# Fitting a minibinder to a DUF3305 domain

The surface covered here, on a DUF3305 domain-containing protein from Hyphomicrobiales, consists mainly of strands and their neighboring loops, with nonpolar side chains set among charged ones. The binder is a helical protein of 91 residues. All structures and binding effects described come from computation, not experiment.

Target: MSMDAPTFRVGVVVERRPSKSPWVDHAWRIVAIIPEAIGTEPGHVLGHDGEAVLLYAGARSVEFHRVETGNYRDNLTSGSPGLWVTLALTDEEPGIRLISVTADPAEGESLTEIGDLMVEIAPMPPEIAERLAAFVETHHVERVFTKRKRQ

Starting binder: QARSRSSGAEEFREARRALRKLIRKFIKFIRDNPDGDIDEVIYQLARAYYFLNNGDADDVSEVERLLREAEKLLEEARRRQKRRRRRRRRR

Each round mutates the current lead, which is replaced only when a variant ranks better. Mutations always refer to the binder, and target residues are marked as such.

## The second helix and the target's strands

D39 hydrogen-bonds to target H44 and touches L46, while Y43 lies against target G47 and L54 and bonds to the H48 backbone. What does D39L/Y43F do?

It ranks worse, and the model cannot place it reliably. Neither new side chain can hydrogen-bond, which may matter, but their effects cannot be separated here.

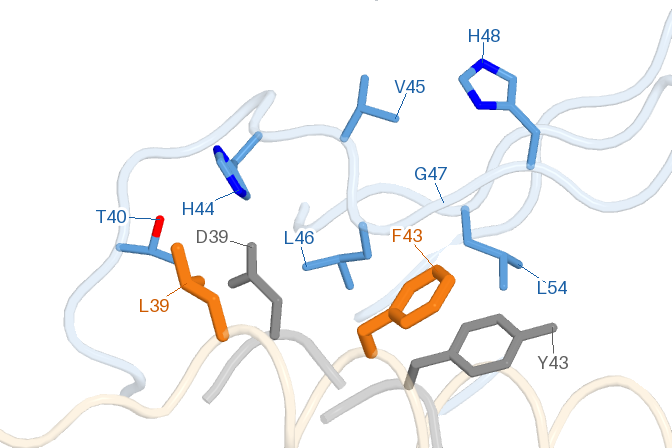
D39L/Y43F near target H44, L46 and L54, with old side chains gray, new ones orange and target residues blue. Here and below, any dashes link polar atoms that lie close in one sampled model; the discussion ignores those that don't recur across predictions.

How does I27Y/I42Y/Y43E/N53Y fare, given that I27 touches target P35, I42 target I38 and L46, Y43 target G47 and L54, and N53 target P123?

The variant underperforms in silico, with no dependable binding position. Three added rings may crowd the interface, and glutamate brings charge to a largely nonpolar patch.

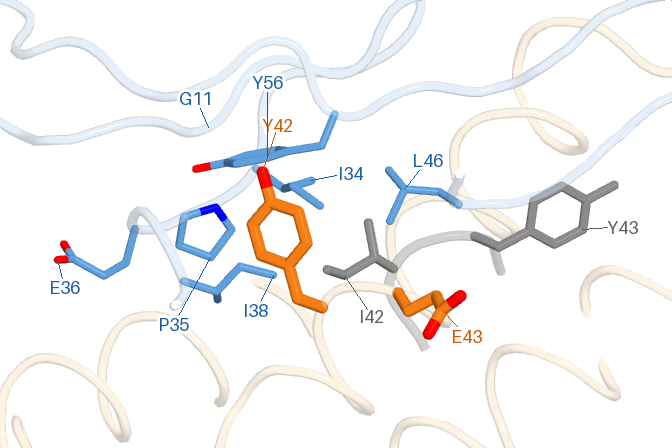
I42Y and Y43E near target I34, I38 and L46.

What if I42L/Y43F changes those same two residues, beside target I38, L46 and L54?

This is a better predicted binder and becomes the current lead. L42 keeps both partners, and F43 lies across target L46, G47, H48 and L54, although binder I38 loses touch with target I38. The backbone hydrogen bond thus appears dispensable, and nonpolar fit may count for more.

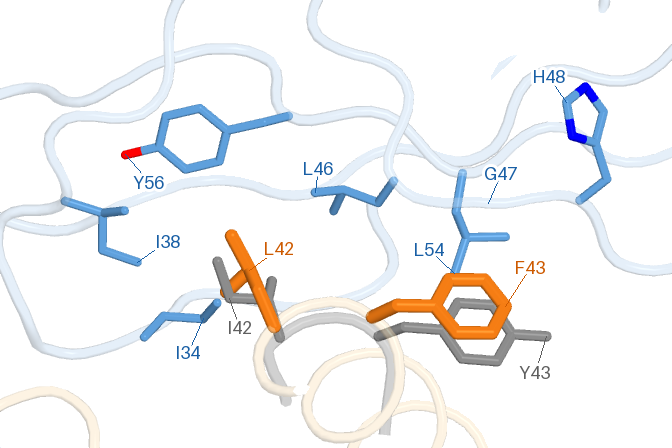
I42L/Y43F beside target I38, L46, G47, H48 and L54.

I27 meets target P35, F43 covers target L46 and L54, Y50 grazes target R29 and V31, and A57 has no lasting contact. What follows from I27V/F43Y/Y50H/A57P?

It ranks far worse, and its placement is uncertain. Proline could disturb the third helix, but any of the four mutations might contribute.

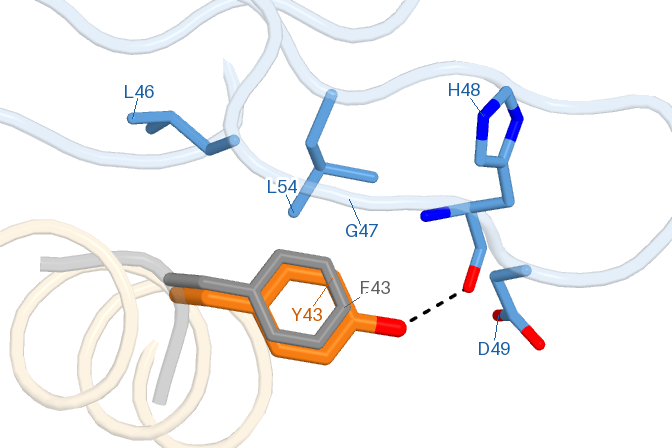
F43Y beside target L46, G47, H48 and L54.

What happens when D39R/L42N replaces the partner of target H44 and the leucine against target I38 and L46?

Predicted binding is far poorer, with no credible arrangement of the complex. Asparagine is probably ill suited to these oily neighbors, and arginine may be too long beside the histidine.

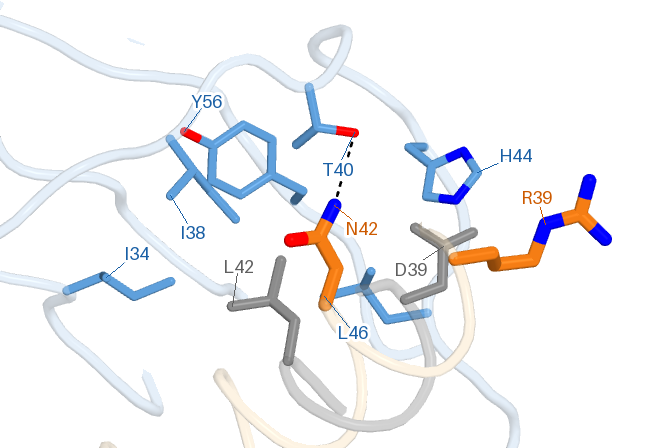
D39R/L42N near target I38, H44 and L46.

## The first helix and the loop around target P35

I27Y/F43Y alters the contact with target P35 and the ring over target L46 and L54. Where does it rank?

Far worse than the current lead, and the model finds no convincing fit. Y27 may be too bulky for the loop. The starting design docked with Y43, so that hydroxyl alone seems an incomplete explanation.

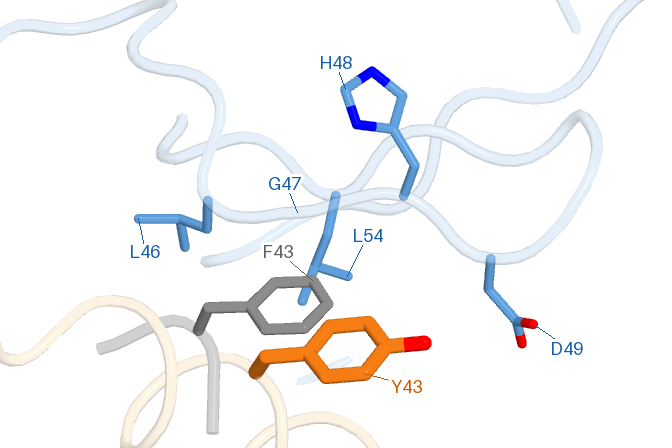
F43Y near target L46, H48, D49 and L54.

R31 forms a salt bridge with target E36, and L42 rests on target I38 and L46. How does R31N/L42S compare?

It underperforms badly in silico and cannot be docked with confidence. Giving up both a charge pair and a nonpolar contact is a plausible cause.

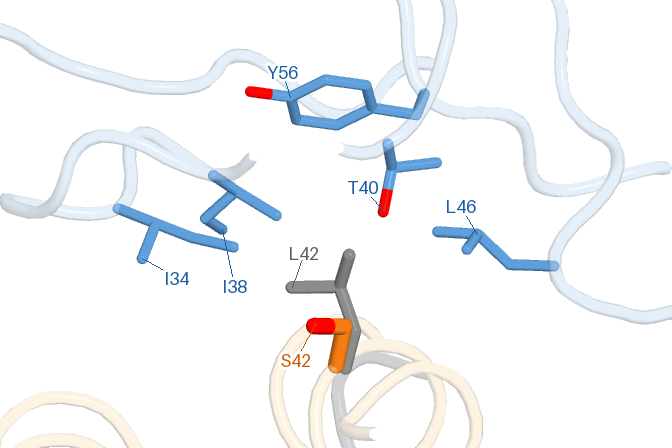
L42S, overlaid on the earlier design's pose, near target I34, I38 and L46.

What about I27L/A46L, at the residues touching target P35 and V13, respectively?

The result is a much poorer predicted binder with an unresolved position. Both mutations stay nonpolar, so shape is the likely issue: leucine may not fit where alanine did, or may branch differently from what the loop accommodates.

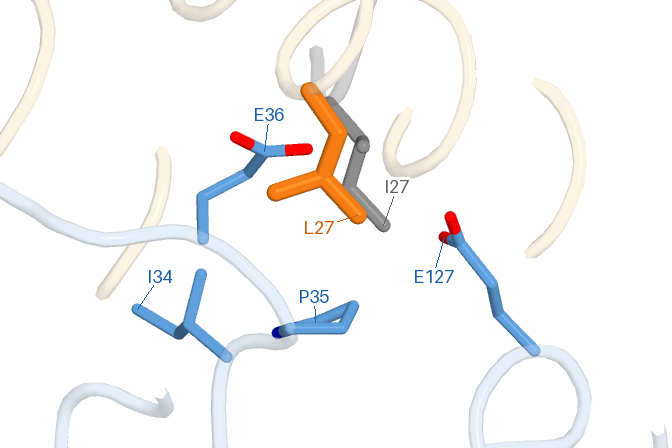
I27L, overlaid on the earlier design's pose, near target I34, P35 and E36.

R20 has no consistent partner, while D39 bonds to target H44. What is the effect of R20Y/D39S?

The pair ranks far better and is carried forward. Y20 settles on target P125 and P126, and S39 keeps the H44 bond while touching target L46. I27 now reaches target I34, which L45 leaves, and binder I30 and I38 meet target I38. Aromatic rings pack well on prolines, so the added patch probably helps, though serine may share the credit.

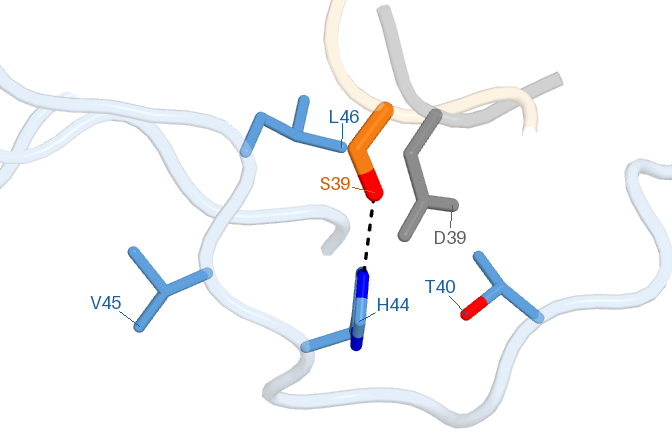
D39S beside target T40, H44 and L46.

I27 now spans target I34, P35 and E36, and I30 touches target E36 and I38. How does I27A/I30V perform?

It ranks worse. V30 keeps its partners and F26 gains target I38, but A27 reaches only target E36. Lost coverage of the target's I34 and P35 is the likely cost.

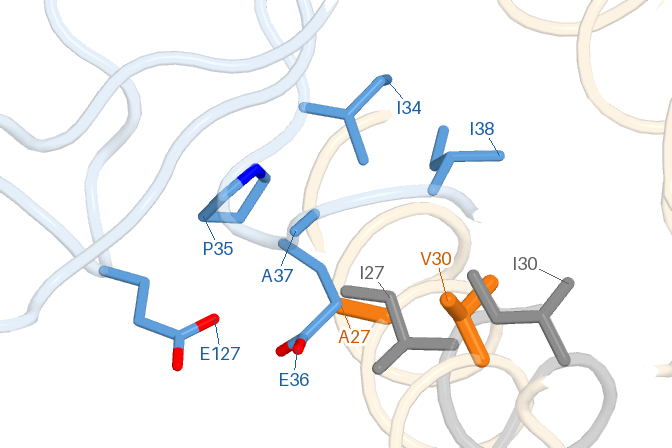
I27A/I30V near target I34, P35, E36 and I38.

And I27V/A46L, which changes that same loop contact along with the alanine against target V13?

This variant falls far below the current lead in silico, without a trustworthy pose. Both rounds containing A46L end this way, suggesting limited room, but both also alter I27.

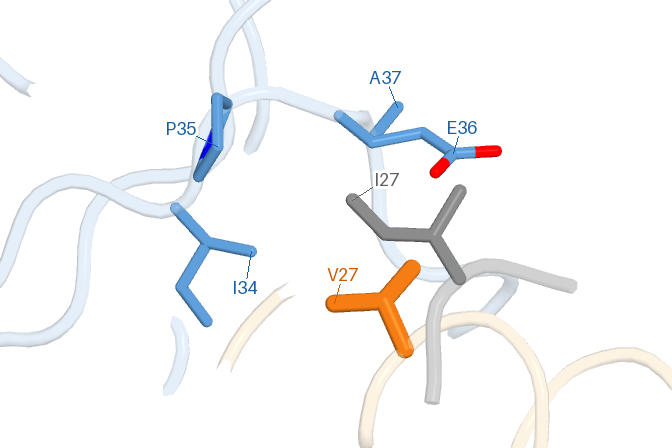
I27V beside target I34, P35 and E36.

## The proline patch and the charged rim

Y20 sits on target P125 and P126, and R47 pairs with target D49. What does Y20R/R47F bring?

It ranks far worse. R20 only brushes target P126, while F47 touches target D49 and L54 without a salt bridge, and several neighboring contacts rearrange. The loss fits a role for Y20, although removing the charge pair could also hurt.

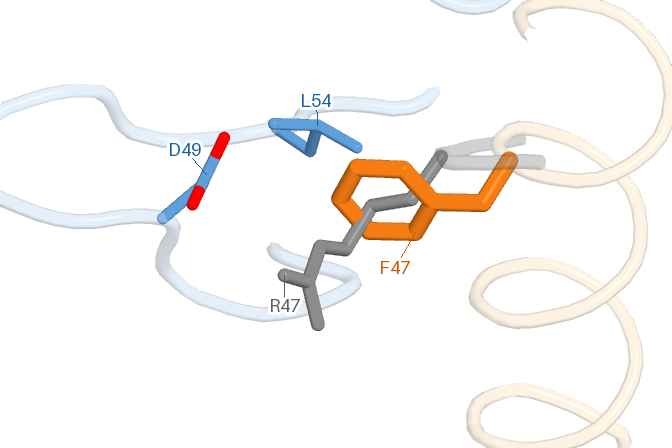
R47F beside target D49 and L54.

S6, A15 and R16 lack stable target contacts, whereas Y50 now bonds to target R29 and touches V31. How does S6R/A15L/R16W/Y50Q do?

It outperforms the current lead in silico and replaces it. W16 packs against target P123, while R6 and L15 find no regular partner. Q50 keeps target V31 and bonds to target E15. R47 gains a salt bridge to that glutamate too, despite nearing the target's positive R17. Both the new ring and this polar network may contribute.

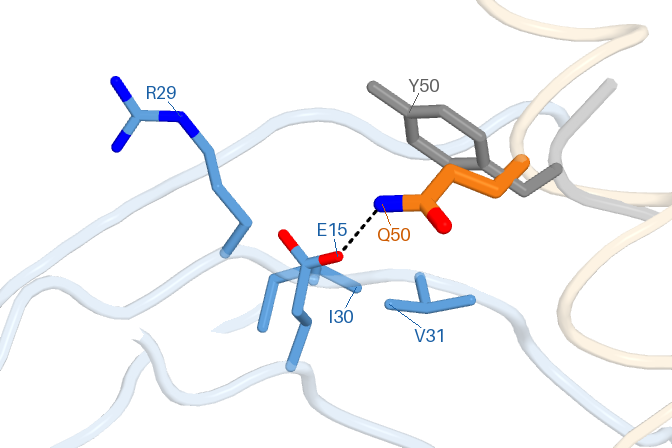
Y50Q near target E15, R29 and V31.

With I27 on target I34, P35 and E36, and Q50 on target E15 and V31, what comes of I27A/Q50Y?

It is a far poorer predicted binder. A27 retains only target E36, Y50 returns to target R29, and R47 loses its bridge to target E15. Weakening two separate patches probably outweighs the new contacts made by Y20 and Y49.

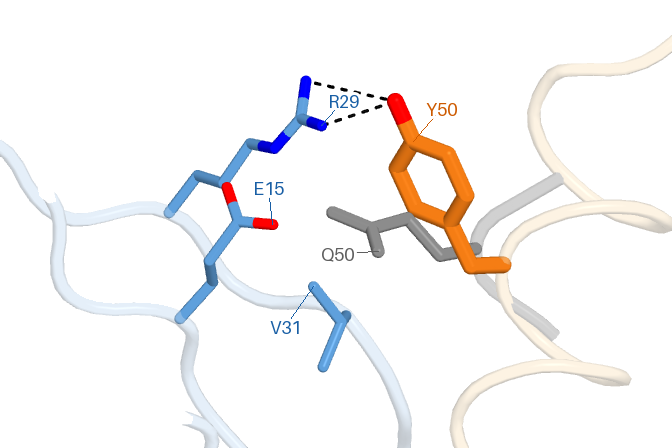
Q50Y beside target E15, R29 and V31.

V41 makes no sustained target contact, and Q50 bonds to target E15. What does V41A/Q50Y do?

It ranks far worse. Y50 scarcely reaches target R29, and the binder shifts: Y20 gains target I33 and P35, I27 leaves target P35, and S39 loses target H44 and L46. This again suggests that glutamine suits position 50, though V41A might loosen the binder's own packing.

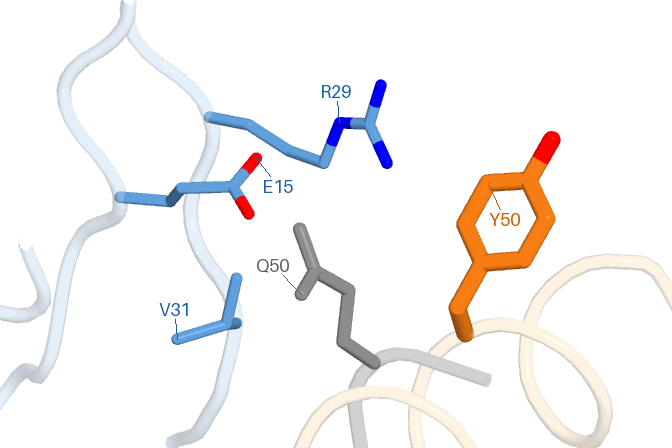
Q50Y in the V41A/Q50Y variant, near target E15, R29 and V31.

## The whole interface

The best design comes from round 13. It ranks far better than the start and has a confidently predicted interface.

Final binder: QARSRRSGAEEFRELWRALYKLIRKFIKFIRDNPDGDISEVLFQLARAYQFLNNGDADDVSEVERLLREAEKLLEEARRRQKRRRRRRRRR

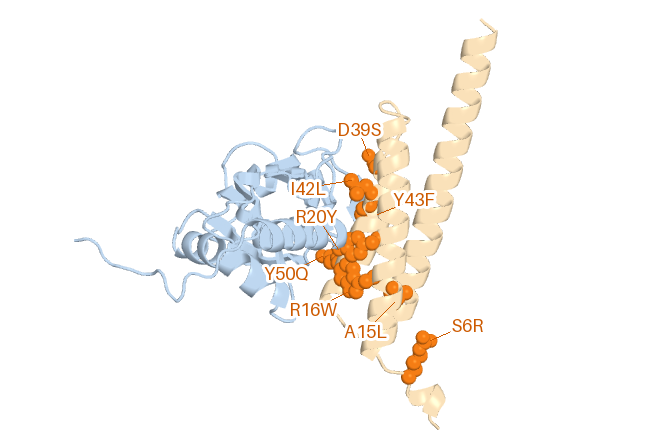
The final complex, with the target pale blue, the binder pale orange and side chains that differ from the start as orange spheres.

Mutations always came in groups, so preferences at single positions remain inferences. The predictions favor a nonpolar center, with binder L42 against target V13, I34, I38 and L46, F43 over target L46 and L54, a small A46 beside target V13, and I27 on target I34 and P35. They also favor aromatic rings at binder positions 16 and 20, covering target P123, P125 and P126.

Around the rim, the preferred design pairs S39 with target H44, R31 with target E36, Q50 with target E15, and R47 with target E15 and D49. The predictions argue against replacing I27, enlarging A46, putting polar side chains at 42, or giving up the rim's hydrogen bonds and salt bridges.